# Fitting a nanobody to an algal Fe2OG dioxygenase

How can a nanobody cover a surface that mixes oily and polar groups? The target, an Fe2OG dioxygenase domain-containing protein from Prymnesiophyceae, presents aromatic rings and methionines among charged residues and glutamines. Burying nonpolar surface can pay, but burying a polar group without a partner carries a cost.

Target sequence: MAKSGVQLKDHDKGKAAKEFRTSSQYFLPTTDDALLEAIDARVMRLTRVPISHAEFIQVLRYNHMEHYSAHHDFFDPAAYKSDAQMLRMVEHGARNRLATVFFYLNNVSAGGQTNFPRAQTREQPLGGRVPTDYFDCSRGLSVHPQLGKVIIFYSLLPDGQMDEFSLHGGCDVLDPAATKWSANFWLWNKPTHFQSPVRQRQTEELQSEWM

Starting nanobody: DVQLVESGGGLVQAGGSLRVSCAASGRTSSLQTMGWFRQAPGKEREFVAAIALINDKTYYADSVKGRFTISRDSAKNTVYLQMNSLKPEDTAVYYCAATDDGNPAFVGITSYYDYWGQGTQVTVSS

Backbone model:
């Protein structure tokens, strides 16, 4: 089943994405906001990825019983064979999302984990046992929401190949009194398009610090 | 669903100006990005400009920066493209497009947009 096919056109845009995702989203451009500029700087220092390679922060809101089905953050060129603009944008796979910095912005007492169904322990190795289209929040690695927690995971292997083990999703929020707030910050292996002048200055200043 | 209707196209001399409009109607409250694309005969549809509806952040193709300005009137659900210093190579059908997706990384990708207008012809004579 093509659950990850939704993500292949941009999981935020496809018809299948709407079936896999019941959360709300908002992008926060870094424009004259000292907090967002500070977050950009900290992420660049932590990851050593220039902020020119970053998308803007995407804030996510999940109400009770909302979720996001398992998907990959990378763009698989095979899924975009009929989309020449998308193929050019990802340079047929050479230019893609490298890593995700994921922020938990509040506590959620029940549910709301980020689940990596293929990121199994040694007892359940991923290569032979986990179905490719499966999403089951009781399996694999789950990360519980906690205010101030940040996780980082890579979508690409060191050789540039897509990492099948990066399959992940957002589990149902089970606390009926809670709203889960979280954020994605996607970092590419090459500069993104449509950079702002603020980010260019910020990148130059931080790179000079590293020298 | 969302309906997009362009207006304001026409014939103009090189170096002239023209303003096209796109009125959105229907279920517009979920829209996060509106933009303009253009298509000349025999060429693929190419990005011109986009505006993020939450904060009015604008994006432009390199070929039109400094000449074109995108803007909107939120009270009328209308997006405008002011085209100045027009060149014959700007001749095309101009399409309004809209999406529920606010991701700025994809504003130039046609498949990013869920809704499209019928297009309006802009012709720049030399």
């Amino acid at each position: 089943m093509a659950k990850s096919g939704v993500q292949l056109k941009d999981h935020d845009k496809g018809k299948a994405a709407k079936e896999f995702r019941t959360s709300s989203q908002y992008f926060l451009p870094t424009t004259d906001d000292a907090l967002l500029e500070a977050i950009d700087a900290r992420v660049m220092r932590l990851t050593r990825v220039p902020i020119s390679h970053a998308e803007f922060i995407q804030v996510l809101r999940y109400n009770h019983m909302e979720h996001y089905s398992a998907h990959h953050d990378f763009f698989d060129p095979a899924a975009y064979k009929s989309d020449a603009q998308m193929l050019r944008m990802v340079e047929h796979g050479a230019r893609n999302r490298l890593a995700t910095v994921f922020f938990y912005l509040n506590n959620v007492s029940a549910g709301g984990q980020t689940n990596f169904p293929r990121a199994q322990t040694r007892e359940q190795p991923l290569g032979g046992r986990v179905p490719t289209d499966y999403f089951d929040c009781s399996r694999g690695l789950s990360v519980h929401p906690q205010l101030g927690k940040v996780i980082i995971f890579y979508s690409l292997l060191p050789d540039g190949q897509m990492d099948e083990f990066s399959l992940h999703g957002g589990c149902d929020v089970l606390d009926p009194a809670a709203t889960k707030w979280s954020a994605n910050f996607w970092l590419w292996n090459k500069p993104t398009h449509f950079q702002s002048p603020v980010r260019q200055r910020q990148t130059e200043e931080l790179q000079s610090e590293w020298m | 669903d969302v309906q997009l209707v362009e207006s304001g196209g026409g014939l103009v001399q090189a170096g002239g100006s023209l303003r096209v409009s796109c009125a959105a109607s229907g279920r517009t409250s979920s829209l996060q990005t509106m933009g303009w694309f253009r298509q000349a005969p025999g060429k693929e549809r190419e990005f011109v400009a986009a505006i993020a509806l939450i904060n009015d952040k604008t994006y432009y193709a390199d070929s039109v920066k400094g000449r074109f300005t995108i803007s909107r009137d939120s009270a009328k659900n209308t997006v405008y493209l002011q085209m100045n210093s027009l060149k014959p190579e700007d001749t095309a059908v101009y399409y309004c497009a809209a999406t529920d997706d606010g991701n700025p990384a994809f504003v130039g990708i046609t498949s990013y947009y869920d809704y499209w207008g019928q297009g309006t012809q802009v012709t720049v004579s030399s």

All structures and binding outcomes here come from computation, and none has been measured. Each candidate carries substitutions in the binder and is compared with the template, the best design so far. Numbering is sequential along each chain rather than following an antibody scheme.

## 1. Ala105→Leu

What does a larger aliphatic side chain do at this CDR3 position?

Result: The modelled interaction gets stronger, and this candidate becomes the template. Alanine packs only against target Glu55. With a shift in pose, leucine also reaches Met89, Trp188, Thr192 and Phe194, probably covering nonpolar surface that a methyl group leaves exposed.

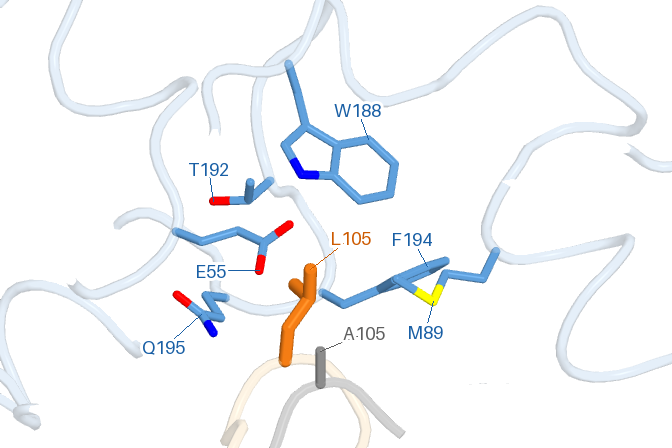
Ala105→Leu near target Glu55, Met89, Trp188 and Phe194, with the old side chain gray, the new one orange and target residues blue. Throughout, dashed lines are the polar contacts of just the one model drawn; the text follows the consensus of the predictions, so the two can differ.

## 2. Asp101→Asn and Leu105→Val

What follows from removing a charge and shortening a side chain in CDR3?

Result: Predicted affinity is about the same, so the template stays. Residue 101 only grazes the target in either form. Valine loses target Phe194 but keeps leucine's other partners, which may suffice, although binder Thr110 also stops packing against target Gln85.

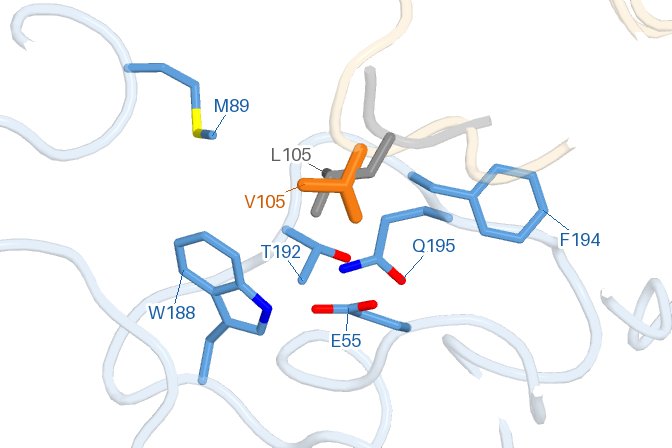
Leu105→Val with target Glu55, Met89, Trp188 and Phe194.

## 3. Asn103→Tyr and Leu105→Gln

How does CDR3 fare with a new ring and a relocated amide?

Result: The pair is predicted to be severely damaging and is dropped. The pose shifts. Tyr103 keeps target Phe27, adds Trp186 and hydrogen-bonds to Gln58 instead of Glu55. Gln105 bonds to target Glu55 but abandons Met89, Trp188, Thr192 and Phe194. That lost packing is a plausible cause, though neither substitution is isolated.

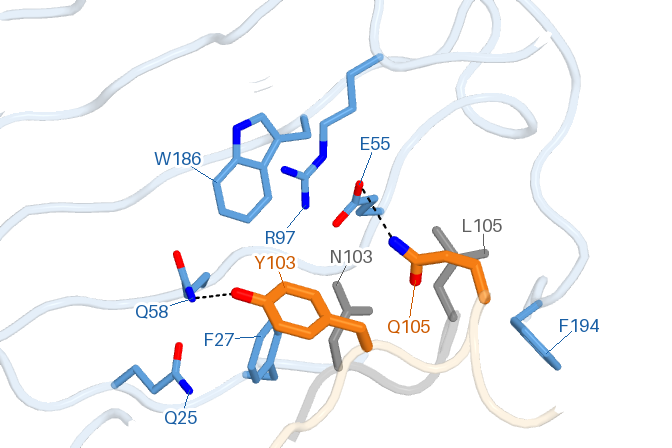
Asn103→Tyr and Leu105→Gln among target Phe27, Glu55, Gln58 and Trp186.

## 4. Asn55→Thr and Pro104→Gln

What happens when CDR2 gains a threonine and CDR3 loses its proline?

Result: The modelled interaction is essentially unchanged, and the template stands. Thr55 packs against target Pro29, which asparagine only brushes. Gln104 loosens proline's contact with target Phe27 and Phe56. The effects may cancel, or both may be small.

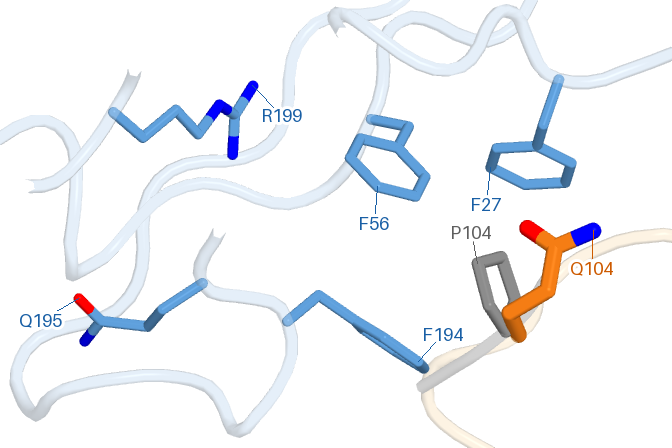
Pro104→Gln beside target Phe27, Phe56 and Phe194.

## 5. Asn55→Ile and Ile109→Ala

What if CDR2 gains an isoleucine while CDR3 gives one up?

Result: Predicted affinity is much lower, and the candidate is discarded. Residue 55 still hardly meets target Pro29. Ala109 keeps target Met86 but loses Gln85 as the pose shifts. Binder Thr110 loses packing and a hydrogen bond with Gln85, while binder Ser111 gains contact with target Asp83. The disruption points toward position 109, without proving it responsible.

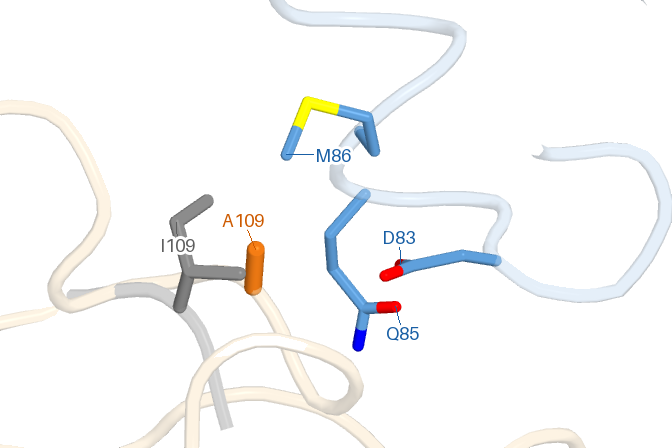
Ile109→Ala with target Asp83, Gln85 and Met86.

## 6. Leu105→Tyr

How does an aromatic ring compare with leucine here?

Result: The modelled interaction gets weaker, so leucine stays. Tyrosine retains leucine's partners, adds target His193 and hydrogen-bonds to Arg95. These gains do not explain the decline. The pose shifts, perhaps because the ring fits less comfortably.

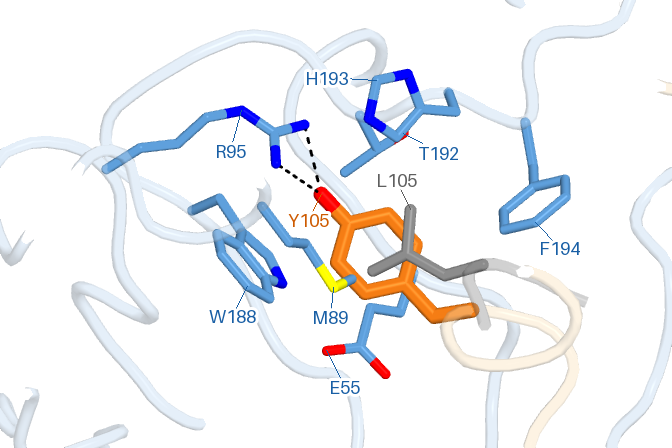
Leu105→Tyr among target Glu55, Arg95, Trp188 and His193.

## 7. Lys57→Tyr and Leu105→Ile

What comes of a ring in CDR2 and different branching in CDR3?

Result: The pair is predicted to be advantageous, and both substitutions enter the template. Lys57 has no steady contact, whereas tyrosine lies against target Pro29, Phe56 and Ser196. In a shifted pose, Ile105 keeps target Glu55 and Trp188 and trades Met89, Thr192 and Phe194 for Phe75. Binder Phe47 now meets target Phe194, and binder Asn103 loses its bond to Glu55. Better nonpolar packing is a likely reason, but the credit cannot be divided.

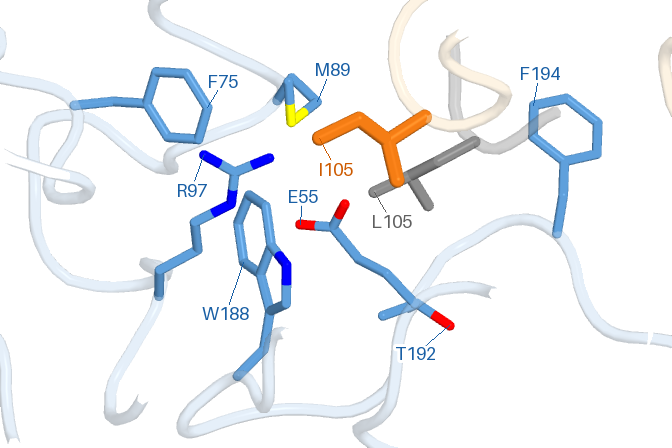
Leu105→Ile with target Glu55, Phe75, Met89 and Trp188.

## 8. Tyr59→Glu and Gly102→Gln

How do an acid in CDR2 and an amide in CDR3 affect the design?

Result: Predicted affinity holds level, and neither is kept. Glu59 packs against target Phe194 as tyrosine does, and Gln102 reaches target Tyr26, beyond glycine's light contacts. Phe194 loses binder Phe47 but gains Pro104 and Ile105, so its cover seems merely redistributed.

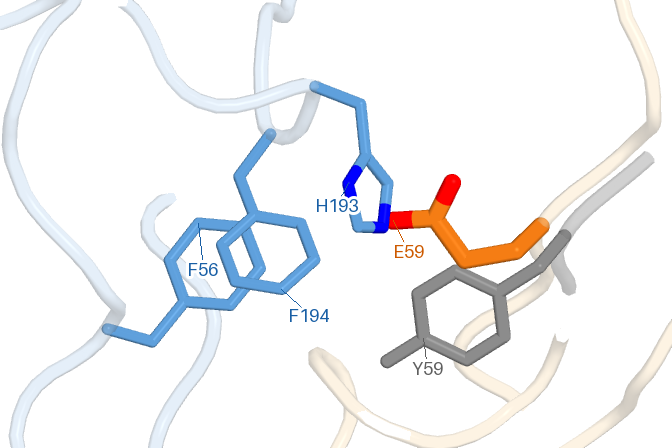
Tyr59→Glu near target Phe56, His193 and Phe194.

## 9. Asp56→Gly

What is the effect of removing this CDR2 side chain?

Result: The substitution is predicted to be tolerated, with no gain to carry forward. Neither residue makes steady contact with the target, which probably explains the indifference.

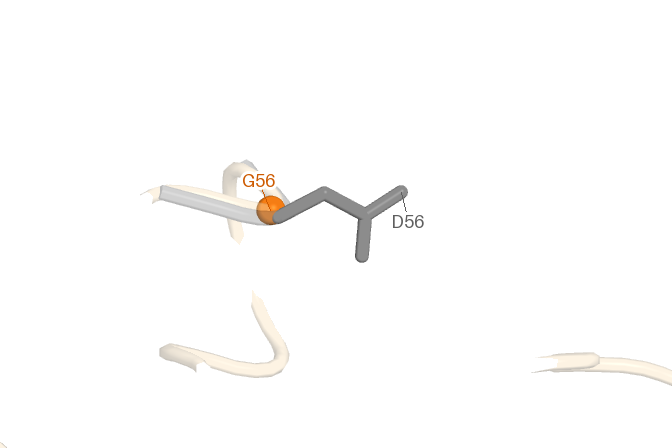
Asp56→Gly, with no target residue close enough to be drawn.

## 10. Tyr112→Asp

What happens when an acid replaces this CDR3 ring?

Result: The modelled interaction is about as strong, and the template is retained. Tyrosine's backbone hydrogen bond to target Lys9 disappears, and aspartate finds no steady partner. A bond from binder Gln32 in CDR1 to the backbone of target Gln25 may compensate.

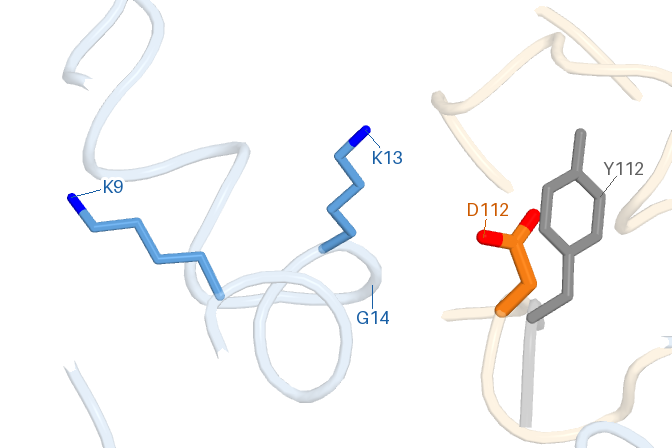
Tyr112→Asp near target Lys9, Lys13 and Gly14.

## 11. Asp101→Asn

What does neutralizing this CDR3 residue do on its own?

Result: Predicted affinity barely moves, leaving the template in place. Aspartate skims target Gln25 and asparagine skims Gln7, so the charge appears to matter little at this fringe.

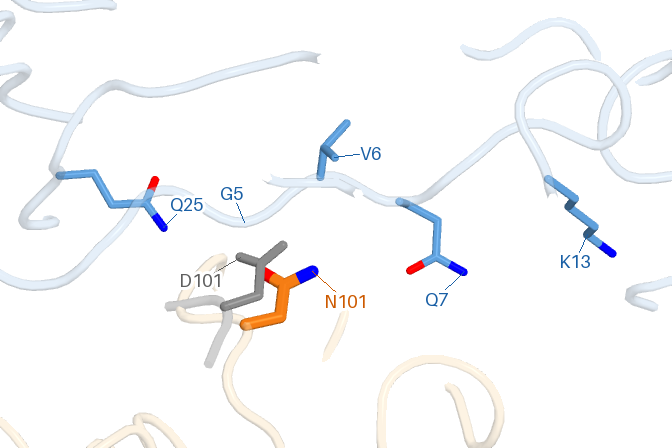
Asp101→Asn near target Gln7 and Gln25.

## 12. Tyr59→Arg and Ile109→Val

How does a positive charge in CDR2 combine with a shorter CDR3 side chain?

Result: The combination is predicted to be damaging and is set aside. Arg59 still packs against target Phe194, while Val109 keeps target Gln85 and Met86 but loses Met89. Binder Tyr57 leaves target Pro29 and Phe56, and binder Phe47 leaves Phe194. These losses seem to outweigh gains by binder Gln32, Asn103 and Pro104, and either substitution could be responsible.

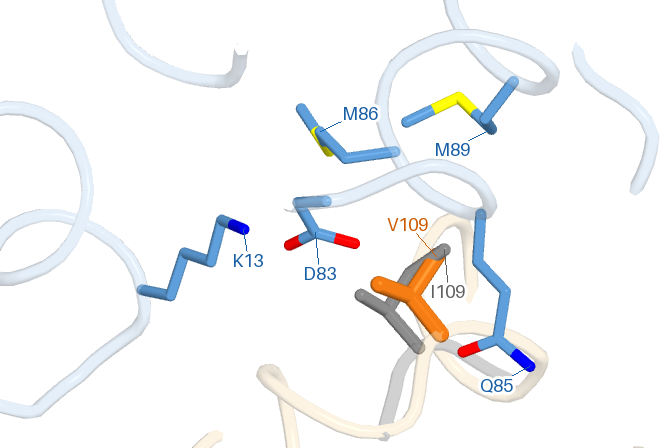
Ile109→Val with target Gln85, Met86 and Met89.

## 13. Tyr57→Gly and Asn103→Tyr

What if a tyrosine leaves CDR2 and another appears in CDR3?

Result: The modelled interaction shows no clear change, so the template stays. Gly57 gives up target Pro29, Phe56 and Ser196. Tyr103 keeps target Phe27, packs against Gly5 and hydrogen-bonds to its backbone and to Arg21 and Gln58. One ring may repay the loss of the other. This also casts suspicion on Gln105 in candidate 3, although the template differs.

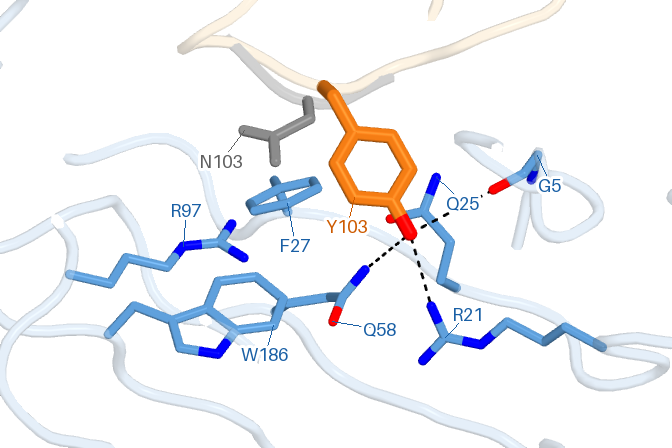
Asn103→Tyr among target Gly5, Arg21, Phe27 and Gln58.

## 14. Ile109→Met

How does an unbranched nonpolar side chain compare at this CDR3 position?

Result: Predicted affinity is lower, and isoleucine stays. Methionine touches the same target residues, Gln85, Met86 and Met89. Binder Gln32 gains target Tyr26, but the backbone of framework Arg45 loses its hydrogen bond to Gln85. Isoleucine's stiffer, branched shape may hold this region in better register.

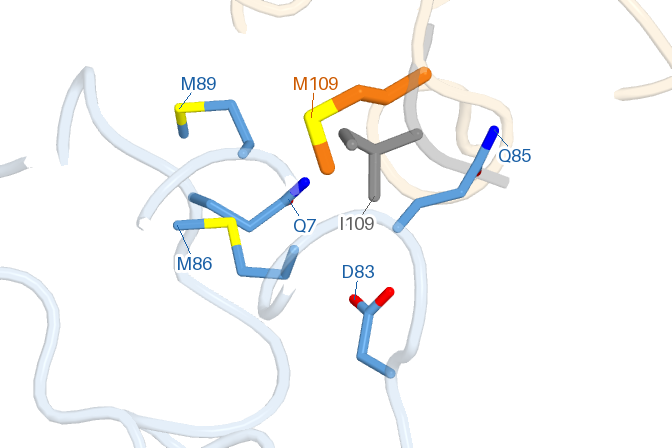
Ile109→Met with target Gln85, Met86 and Met89.

## 15. Asp101→Glu and Gly108→Leu

What follows from enlarging two CDR3 residues?

Result: Both together are predicted to be tolerated, but are not adopted. Residue 101 remains on the fringe near target Gln25. Glycine scarcely meets target Gln85, whereas Leu108 packs against His193 and Phe194, with no evident benefit.

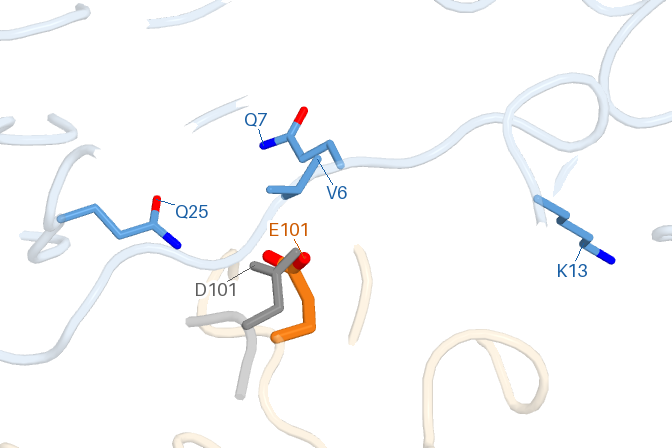
Asp101→Glu near target Val6, Gln7 and Gln25.

## 16. Phe106→Leu and Gly108→Val

What happens when one CDR3 side chain shrinks and a nearby one grows?

Result: Predicted affinity is similar, and the template stands. Leu106 keeps target Phe75 and Met86 but loses Met89, while Val108 gains Phe194. Binder Ile105 trades target Phe75 for Thr192. The exchanges may roughly balance.

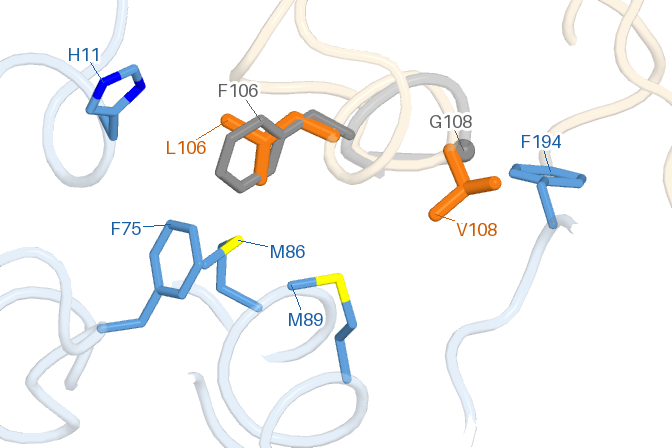
Phe106→Leu and Gly108→Val with target Phe75, Met86, Met89 and Phe194.

## 17. Gly108→Leu

What does this CDR3 leucine do alone?

Result: The modelled interaction is no stronger or weaker, so glycine remains. Leucine again packs against target His193 and Phe194, and binder Phe106 gains target Gln7. The contacts do not explain why this brings no advantage.

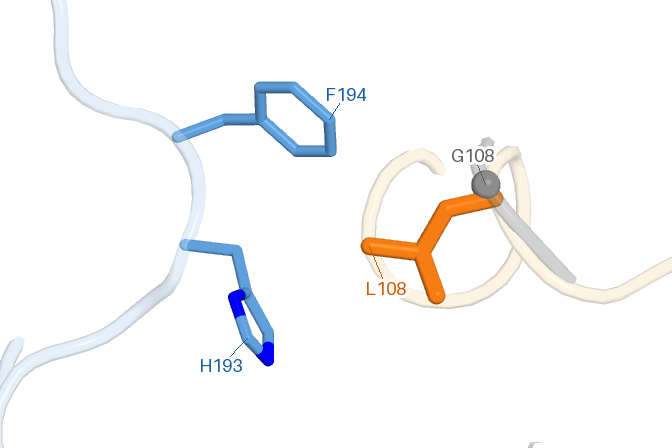
Gly108→Leu beside target His193 and Phe194.

## What this target wants

The best design is candidate 7, which differs from the start by Lys57→Tyr and Ala105→Ile. Its predicted affinity is higher than the starting nanobody's, and its modelled interface is moderately confident.

Final nanobody: DVQLVESGGGLVQAGGSLRVSCAASGRTSSLQTMGWFRQAPGKEREFVAAIALINDYTYYADSVKGRFTISRDSAKNTVYLQMNSLKPEDTAVYYCAATDDGNPIFVGITSYYDYWGQGTQVTVSS

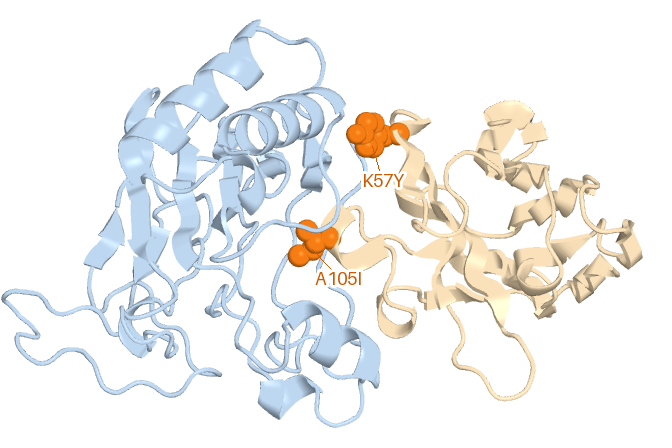
The final complex, with the target pale blue, the binder pale orange and side chains that differ from the start as orange spheres.

The predictions favor a nonpolar CDR3 core. Binder position 105 suits a branched aliphatic side chain against target Glu55 and Trp188: leucine beats alanine and tyrosine, while valine and isoleucine work in paired substitutions. Position 109 favors isoleucine against target Gln85, Met86 and Met89. Between them, Phe106 covers target Phe75 and both methionines, though leucine is tolerated alongside Val108.

Binder Tyr57 covers target Pro29 and Phe56, but its separate contribution is unresolved. Polar contacts surround the core: binder Arg45 and Thr110 hydrogen-bond to target Gln85 and Ser111 to Asp83, while binder Glu44 and Asp114 form salt bridges with target Arg88 and Lys9. These binder residues are never varied, so their importance is inferred. Binder positions 56, 101, 108 and 112 accept the substitutions tried without predicted gain.

The predictions argue against tyrosine at 105 and methionine at 109 and, less certainly because they come in pairs, against glutamine at 105 and smaller residues at 109. They favor a well-fitting shape at these two positions over simply adding contacts.